Side chains at the interface between a nanobody and HypA

A glutamate sits at the middle of our site, on a helix of the bacterial hydrogenase maturation factor HypA, with a strand running nearby. HypA is our target, and our binder is a nanobody of 120 residues. Every structure and every effect on binding here is computed by a prediction model, and none is measured.

Here is the target: MKAHVMHELSVAQEIIGIVQENLPDGNTHCVKAVKLKIGKLTNILPDSLTFCFEALTKDTALDGAQLDIQHIPITLQCNGCRVVSEIEGFIFACPSCGSADIKTIAGDELQVSEIEISD

Here is the starting binder: EVQLLESGGGEVQPGGSLRLSCAASGFTFSNSYMSWYRQAPGKQREWVSVIPPGGPTVYAESVKGRFTISRDNAKNTLYLQMSSLRAEDTAVYYCAKDYHLKIPNHYDYWGQGTLVTVKP

This is the structural model for those sequences.
Amino acid sequence: MKAHVMHELSVAQEIIGIVQENLPDGNTHCVKAVKLKIGKLTNILPDSLTFCFEALTKDTALDGAQLDIQHIPITLQCNGCRVVSEIEGFIFACPSCGSADIKTIAGDELQVSEIEISD
Amino acid sequence: EVQLLESGGGEVQPGGSLRLSCAASGFTFSNSYMSWYRQAPGKQREWVSVIPPGGPTVYAESVKGRFTISRDNAKNTLYLQMSSLRAEDTAVYYCAKDYHLKIPNHYDYWGQGTLVTVKP
């Protein structure tokens, strides 16, 4: 068990806490899905997070609730040439002109965007 | 409602030790990121340490090796064990319920603070 696996476990625990705090009367059995935006810069592995969430919620009121994860790519804006680029790796230079004078404009998201409940 | 109440502050000589406590209620403590912050007179509030659900703990460089954050989930209590205290550790210490995940219109919650004074 290594630090990055424990990170997804901690995040899954926080999701459960957030859901419990934000439901009317604290009742979690009506939750269908929790919608998340997760940027690639976070290094959170969606499959690992989902595994942790399912393990923690099994046989609880949240059993069967789904994580709906929107993966947000890393997006840079070059201050030199003003081009906006999506990048795959962690190489932070403008793909068009090679400048290191860049601004990260997306890819660091870690947020709950919606809690979906059934009637 | 979220409530956080710090205790354990006081005066101490350099090199001394104190243990701060934070009693928490109104949320699922065991699933929360819990943090300590401090604010010295005339300075901005600074982060000291965080304990995520299930760990691991993380520390600001200025306190690493001297302070230990811990929690007792059965008692809904957060701790900060401070040792090898220095004059620059003098501050009001705040317990905080931090959100690692962002939620629209959601705020971190803070206690009222407990004063730690390290005599020069």

Numbering runs sequentially along each chain, without an antibody scheme, and that glutamate is the target's Glu14. We compare each candidate with the template, the best design so far. All swaps are in the binder.

We begin with p.Asn31Tyr/p.Pro56Asp. Asn31, in CDR1, rests against target Gln13, while Pro56, in CDR2, has no lasting contact. The predicted outcome, against the starting template, is a gain. Tyr31 lies across target Gln13, Ile16, Gly17 and Gln20, and Asp56 grazes target Met6. Backbone hydrogen bonding to target Ser10 passes from binder Pro53 and Gly55 to Gly54. A broad ring may suit the space over a helical glycine, though neither swap can take sole credit. Both enter the template.

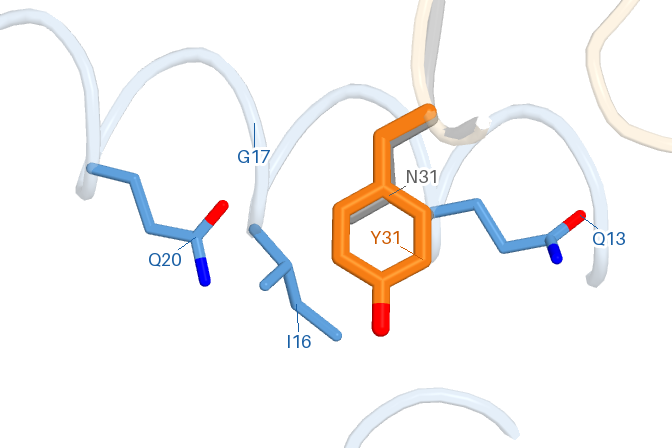
Here is p.Asn31Tyr, old side chain gray and new orange, with target Gln13, Ile16, Gly17 and Gln20 in blue. The close-ups each come from a single predicted structure, whose polar contacts are dashed; the description keeps to bonds found in a majority of the models.

Now take p.Tyr33Leu, where the CDR1 tyrosine leans on target Ser10 and Glu14. The effect on the modelled hold? Far looser. The binder cannot be placed with confidence, so we can only infer that a shorter, branched side chain is a poor substitute for the ring.

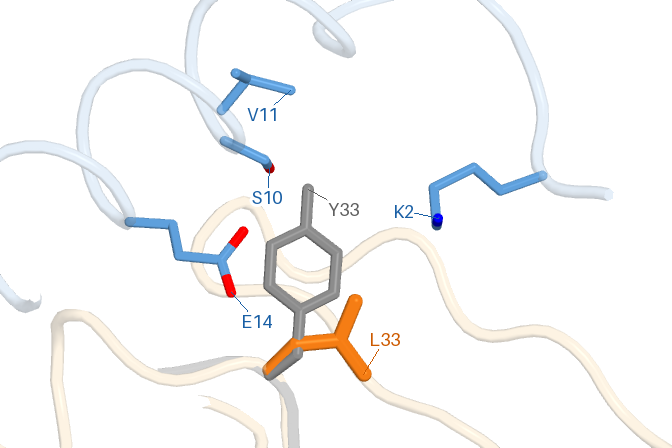
The p.Tyr33Leu variant is laid onto the template's pose, near target Ser10, Val11 and Glu14.

In p.Gly54Leu/p.Asp56Ser, we replace the glycine whose backbone bonds to target Ser10 and the aspartate that brushes target Met6. Predicted binding strength seems far lower than the template's. No reliable arrangement emerges, so the contacts cannot tell us which swap is responsible.

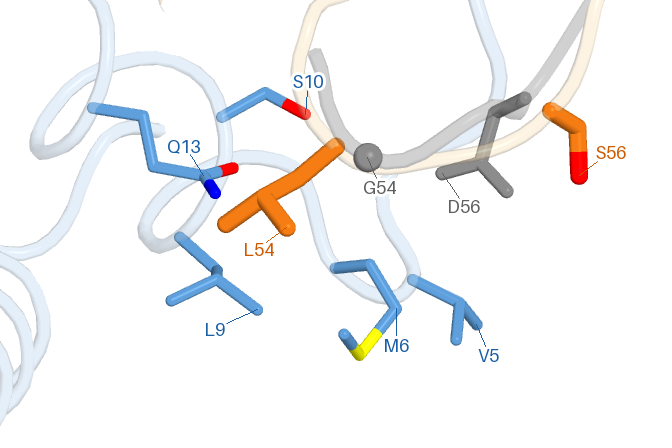
We see p.Gly54Leu/p.Asp56Ser overlaid on the template's pose, with target Met6, Leu9, Ser10 and Gln13.

The swap p.Tyr31Arg exchanges the ring covering target Gln13, Ile16, Gly17 and Gln20. This candidate is predicted to be a much weaker binder than the template, and its position on HypA is uncertain. Length alone apparently does not suffice: a flexible, charged chain probably covers this uncharged patch less well than a ring.

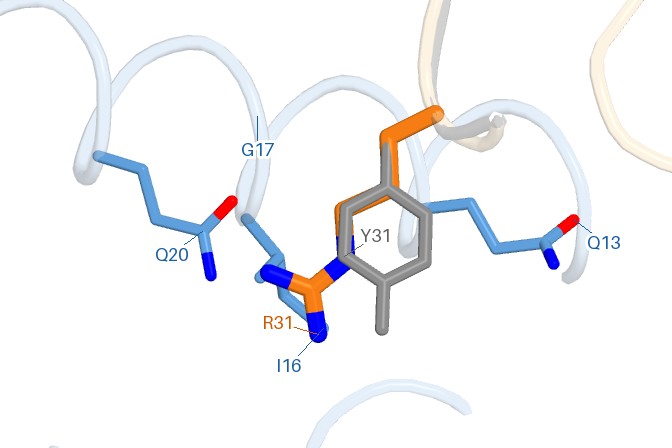
Target Gln13, Ile16, Gly17 and Gln20 surround p.Tyr31Arg, superimposed on the template's pose.

Consider p.Pro52Asn/p.Leu101Tyr. Pro52 only skims target Ser10. Leu101, in CDR3, nestles between the target's helix, at Val11, Glu14, Ile15 and Ile18, and its strand, at Leu110, Gln111 and Val112, with a backbone hydrogen bond to Glu14. With both swaps in place, the binder is expected to underperform the template badly. It finds no convincing placement. Tyrosine may be too large for that greasy groove, although losing the proline could also matter.

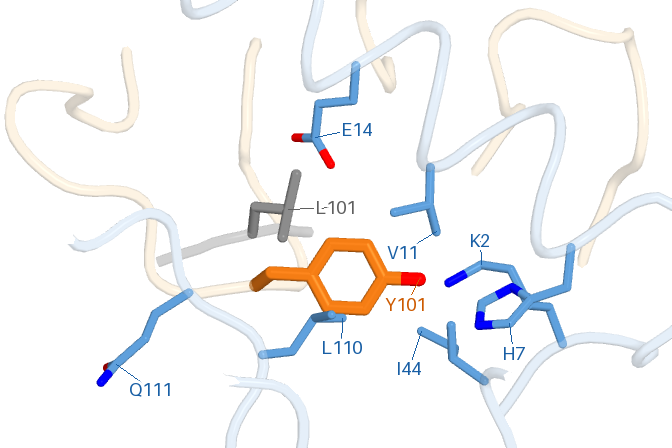
This view sets p.Leu101Tyr on the template's pose, among target Val11, Glu14, Leu110 and Gln111.

Next door is p.His100Leu. The histidine touches target Leu110, and its backbone bonds to target Glu14. Against the template, the computed outcome is a gain. Leucine keeps those same contacts, so they do not explain the difference, but a nonpolar side chain plausibly makes a better neighbour for the target's leucine. Leu100 joins the template.

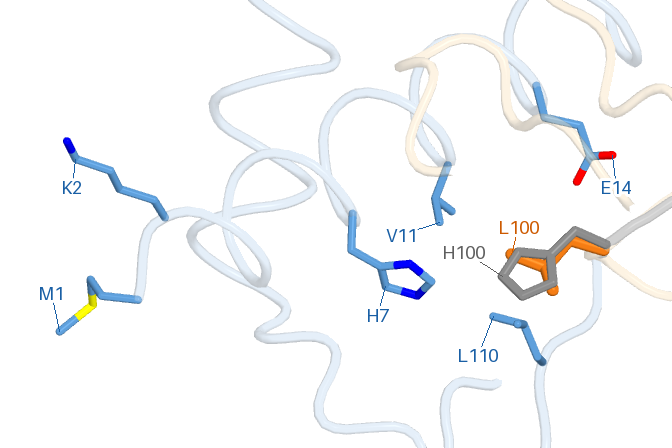
The swap p.His100Leu appears beside target His7, Val11, Glu14 and Leu110.

Our next change is p.Pro53Leu, at a proline lying against target Ser10 and Gln13. The predicted hold is much looser, with no trustworthy docked structure. Proline's compact, rigid ring may be shaping CDR2 to fit the helix.

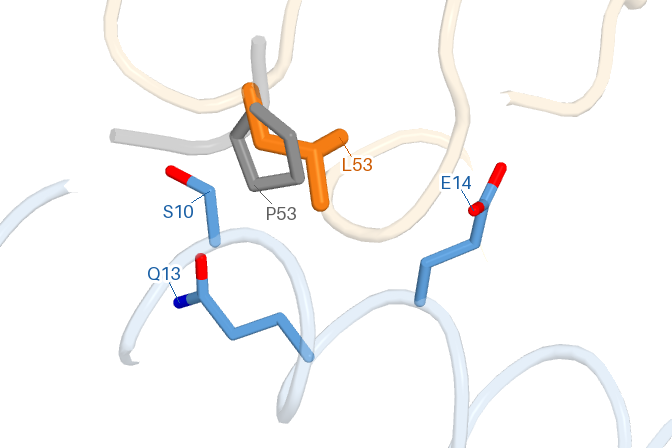
Target Ser10, Gln13 and Glu14 are drawn around p.Pro53Leu.

With p.Tyr33Asp/p.Lys102His, we alter the ring on target Ser10 and Glu14, and a lysine that touches target Gln111 while pairing backbone to backbone with target Leu110 and Val112. Modelled binding strength looks far below the template's. The complex is too uncertain to read. Aspartate could repel the target's Glu14, but the histidine's share is unknown.

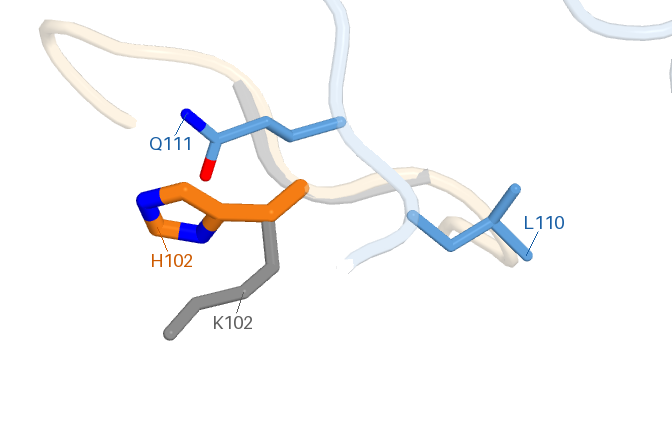
Here p.Lys102His is shown with target Leu110 and Gln111.

The candidate p.Leu100Lys/p.Lys102Met changes the leucine beside target Leu110 and that same lysine along the target's strand. It is expected to be a far weaker binder than the template. Without a dependable structure, we cannot divide the loss between the swaps.

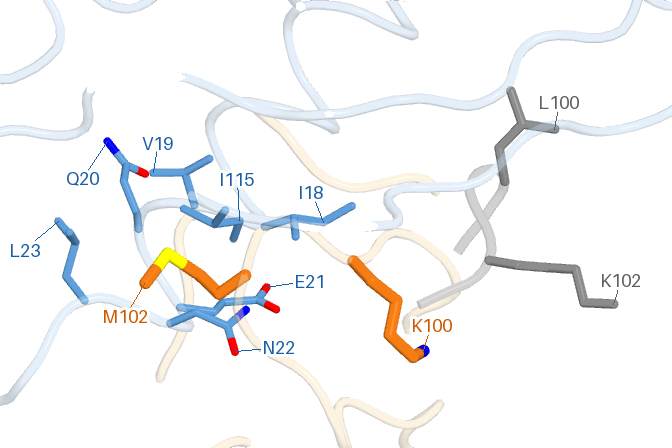
The pair p.Leu100Lys/p.Lys102Met is laid onto the template's pose, with target Ile18, Glu21 and Asn22.

What about p.Leu100Lys alone, again replacing the leucine that meets target Leu110 and bonds through its backbone to Glu14? With it in place, the binder falls far short of the template in the prediction. The backbone bond survives, but the contact with target Leu110 goes and the binder shifts. Charge seems unwelcome at this nonpolar spot, which could be enough to explain the previous candidate too.

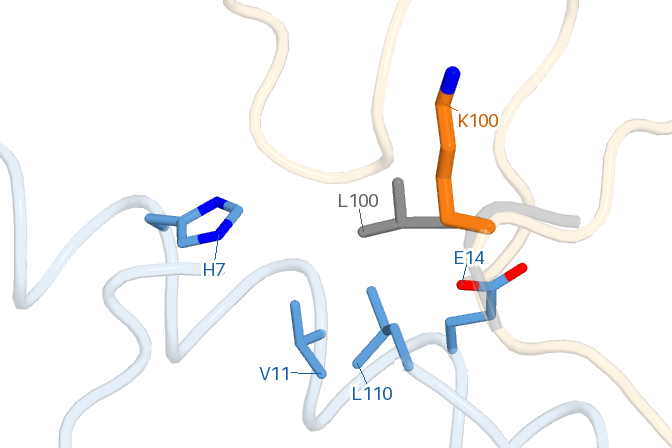
We see p.Leu100Lys with target His7, Val11, Glu14 and Leu110.

Back in CDR2, p.Gly54Gln adds a side chain where the contact is a backbone bond to target Ser10. The predicted outcome, relative to the template, is a wash. Gln54 keeps that bond, touches target Leu9 and Gln13, and hydrogen bonds to the latter. Perhaps the cost of ordering a flexible, hydrated side chain cancels the benefit. The template keeps its glycine.

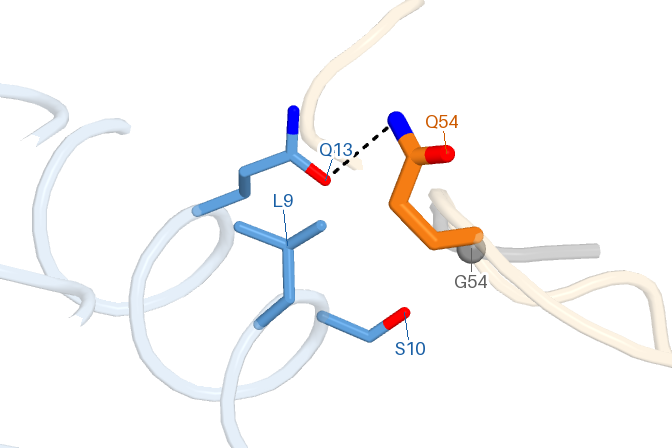
Target Leu9, Ser10 and Gln13 accompany p.Gly54Gln.

Now comes p.Asp98Thr/p.Leu100Asp. Asp98 lightly contacts target Glu14, and Leu100 engages both that glutamate and target Leu110. And the computed hold? Far looser. The binder sits differently, and neither new residue keeps a stable contact. An acid between the target's glutamate and leucine is a likely mismatch, though Thr98 may contribute.

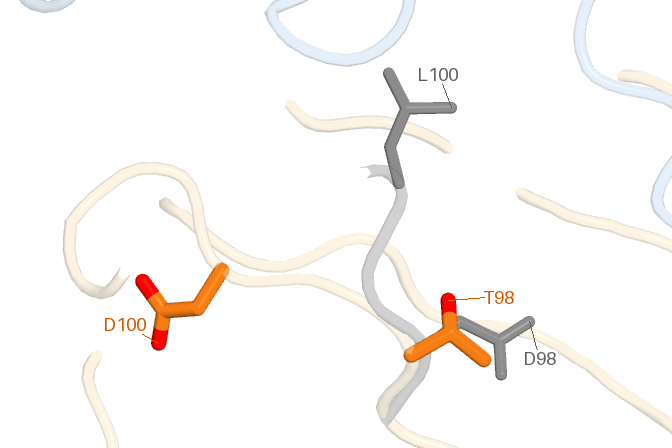
For p.Asp98Thr/p.Leu100Asp, the template is laid onto the candidate's pose, with no target residue near enough to draw.

In p.Gly54Thr/p.Leu100Ile, we revisit the glycine bonded to target Ser10 and the leucine against target Leu110. Predicted binding strength seems about level with the template's. Both backbone bonds persist. Thr54 adds a hydrogen bond to target Ser10 and touches Leu9; Ile100 meets target Met1, Val5, Met6, Glu14 and Leu110; and binder Val58 reaches target His4 and Val5. Contacts near a possibly mobile chain end may be worth little. The template stays.

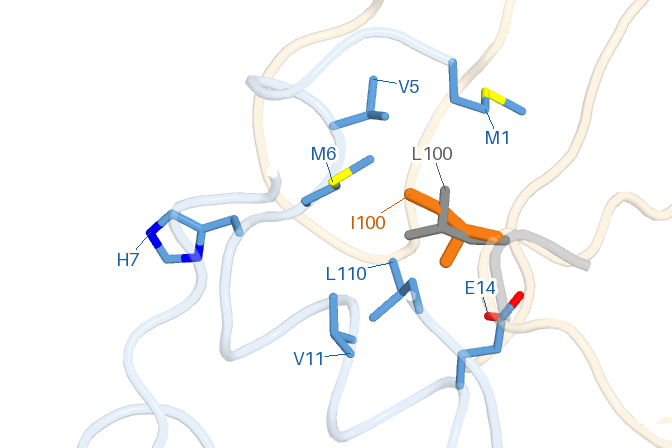
The swap p.Leu100Ile is drawn among target Met1, Val5, Met6, Glu14 and Leu110.

Two rings change in p.Tyr33Phe/p.Tyr99Trp. Tyr33 rests on target Ser10 and Glu14, while Tyr99 lies against target Ile18 and Glu21 and hydrogen bonds to the latter. This candidate is modelled as a much weaker binder than the template. Phe33 keeps its neighbours, but Trp99 retains only target Ile18. Losing the bond to Glu21 is a plausible cause, though the missing hydroxyl at binder position 33 may count too.

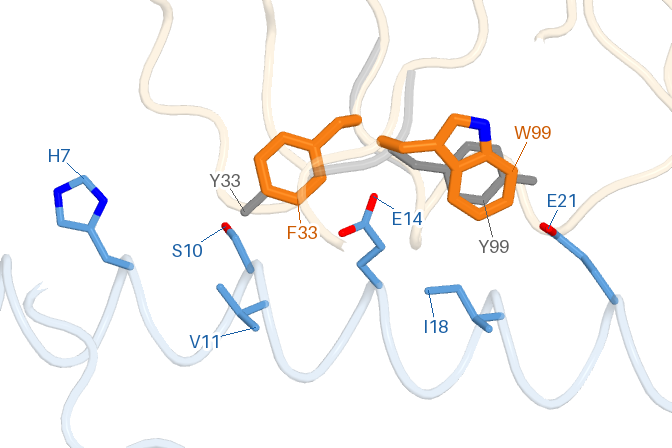
Here is p.Tyr33Phe/p.Tyr99Trp with target Ser10, Glu14, Ile18 and Glu21.

Take p.Leu100Ile by itself, at the leucine contacting target Glu14 and Leu110. With isoleucine in place, the binder roughly matches the template in predicted binding. It preserves the backbone bond and the contact with target Leu110, and also presses against Glu14. Either aliphatic shape seems to serve, and Leu100 remains.

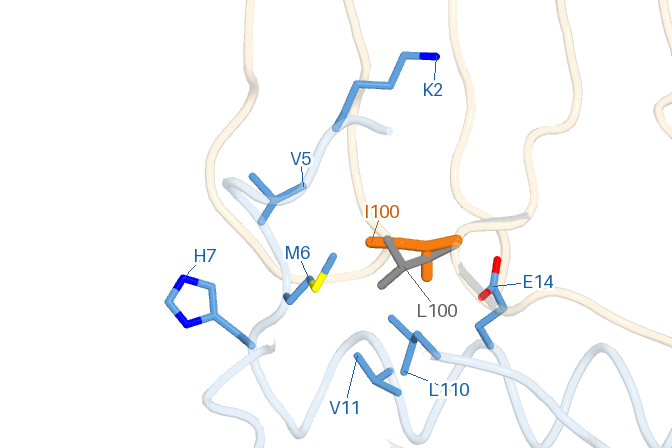
Target Val11, Glu14 and Leu110 frame p.Leu100Ile.

The pair p.Pro53Asn/p.Lys102Ile replaces the proline on target Ser10 and Gln13 and the lysine beside target Gln111. Compared with the template, the computed outcome is a large loss, and no credible binding position emerges. That fits a need for proline at binder position 53, but leaves the isoleucine's effect unresolved.

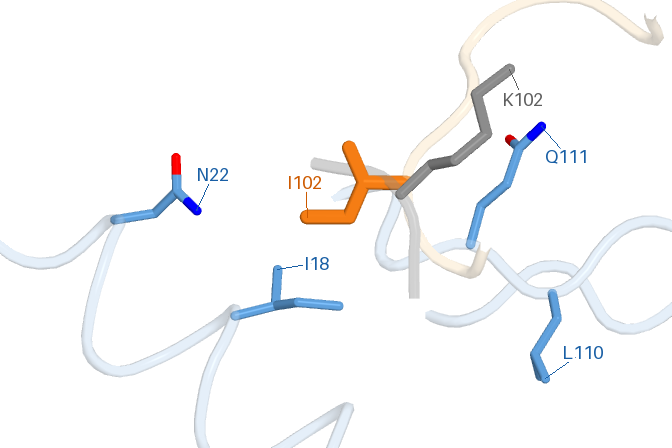
This view shows p.Lys102Ile with target Ile18, Asn22, Leu110 and Gln111.

With p.Tyr33Asp/p.Tyr99Arg, charges replace the rings that meet target Glu14 and Glu21, respectively. The expected hold is far looser, and the binder's placement is unreliable. Arginine could in principle pair with the target's Glu21, but giving up both rings and putting an acid near Glu14 probably outweighs any such benefit.

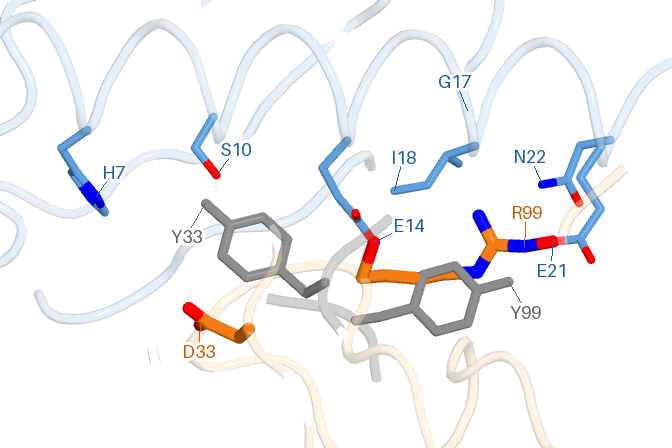
We see p.Tyr33Asp/p.Tyr99Arg beside target Ser10, Glu14, Ile18 and Glu21.

Consider p.Tyr99Trp/p.Lys102Gln, which changes the tyrosine on target Ile18 and Glu21 and the lysine paired with the target's strand. Predicted binding strength seems lower than the template's. Gln102 preserves the backbone pairing and the contact with target Gln111, whereas Trp99 again keeps Ile18 and loses Glu21. That points toward the tryptophan, without isolating it.

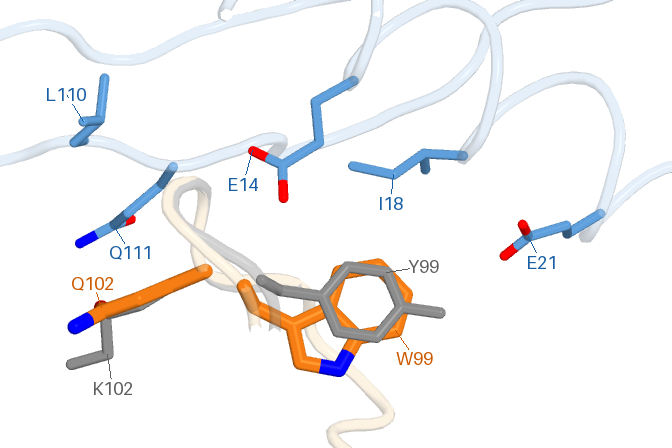
The pair p.Tyr99Trp/p.Lys102Gln appears with target Ile18, Glu21, Leu110 and Gln111.

The best design of the series therefore carries p.Asn31Tyr/p.Pro56Asp/p.His100Leu. It ranks far above the start in predicted binding, and its modelled interface is moderately confident.

Here is its sequence: EVQLLESGGGEVQPGGSLRLSCAASGFTFSYSYMSWYRQAPGKQREWVSVIPPGGDTVYAESVKGRFTISRDNAKNTLYLQMSSLRAEDTAVYYCAKDYLLKIPNHYDYWGQGTLVTVKP

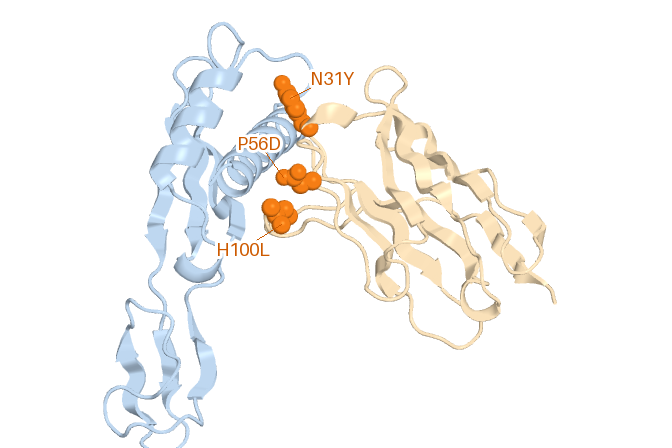
The whole complex shows the target in pale blue and the binder in pale orange, with Tyr31, Asp56 and Leu100 as orange spheres.

So what does HypA want? The predictions favor a CDR3 that bridges its helix and strand. Binder Leu101 fills the groove between them, leucine or isoleucine at position 100 meets target Leu110, and binder Ile103 rests on target Ile18. Binder Lys102 pairs with the strand through its backbone, and its side-chain preference remains unsettled.

Along the helix, they favor binder tyrosines at 31, 33 and 99, and a proline at 53. Polar partners complete the fit: binder Lys97 forms a salt bridge and Tyr99 a hydrogen bond with target Glu21, while binder Thr28 bonds to target Gln20. Binder position 54 holds target Ser10 through its backbone, and accepts glutamine or, alongside Ile100, threonine with no clear gain.

In the binder, the predictions argue against arginine at 31, leucine at 33 or 53, and lysine at 100. Less directly, because the evidence comes from paired swaps, they discourage acids at 33 or 100, a bulky ring at 101, and giving up Tyr99's hydrogen bond. Added contacts do not always help here, and what the predictions favor is a side chain whose shape and polarity suit the patch it covers.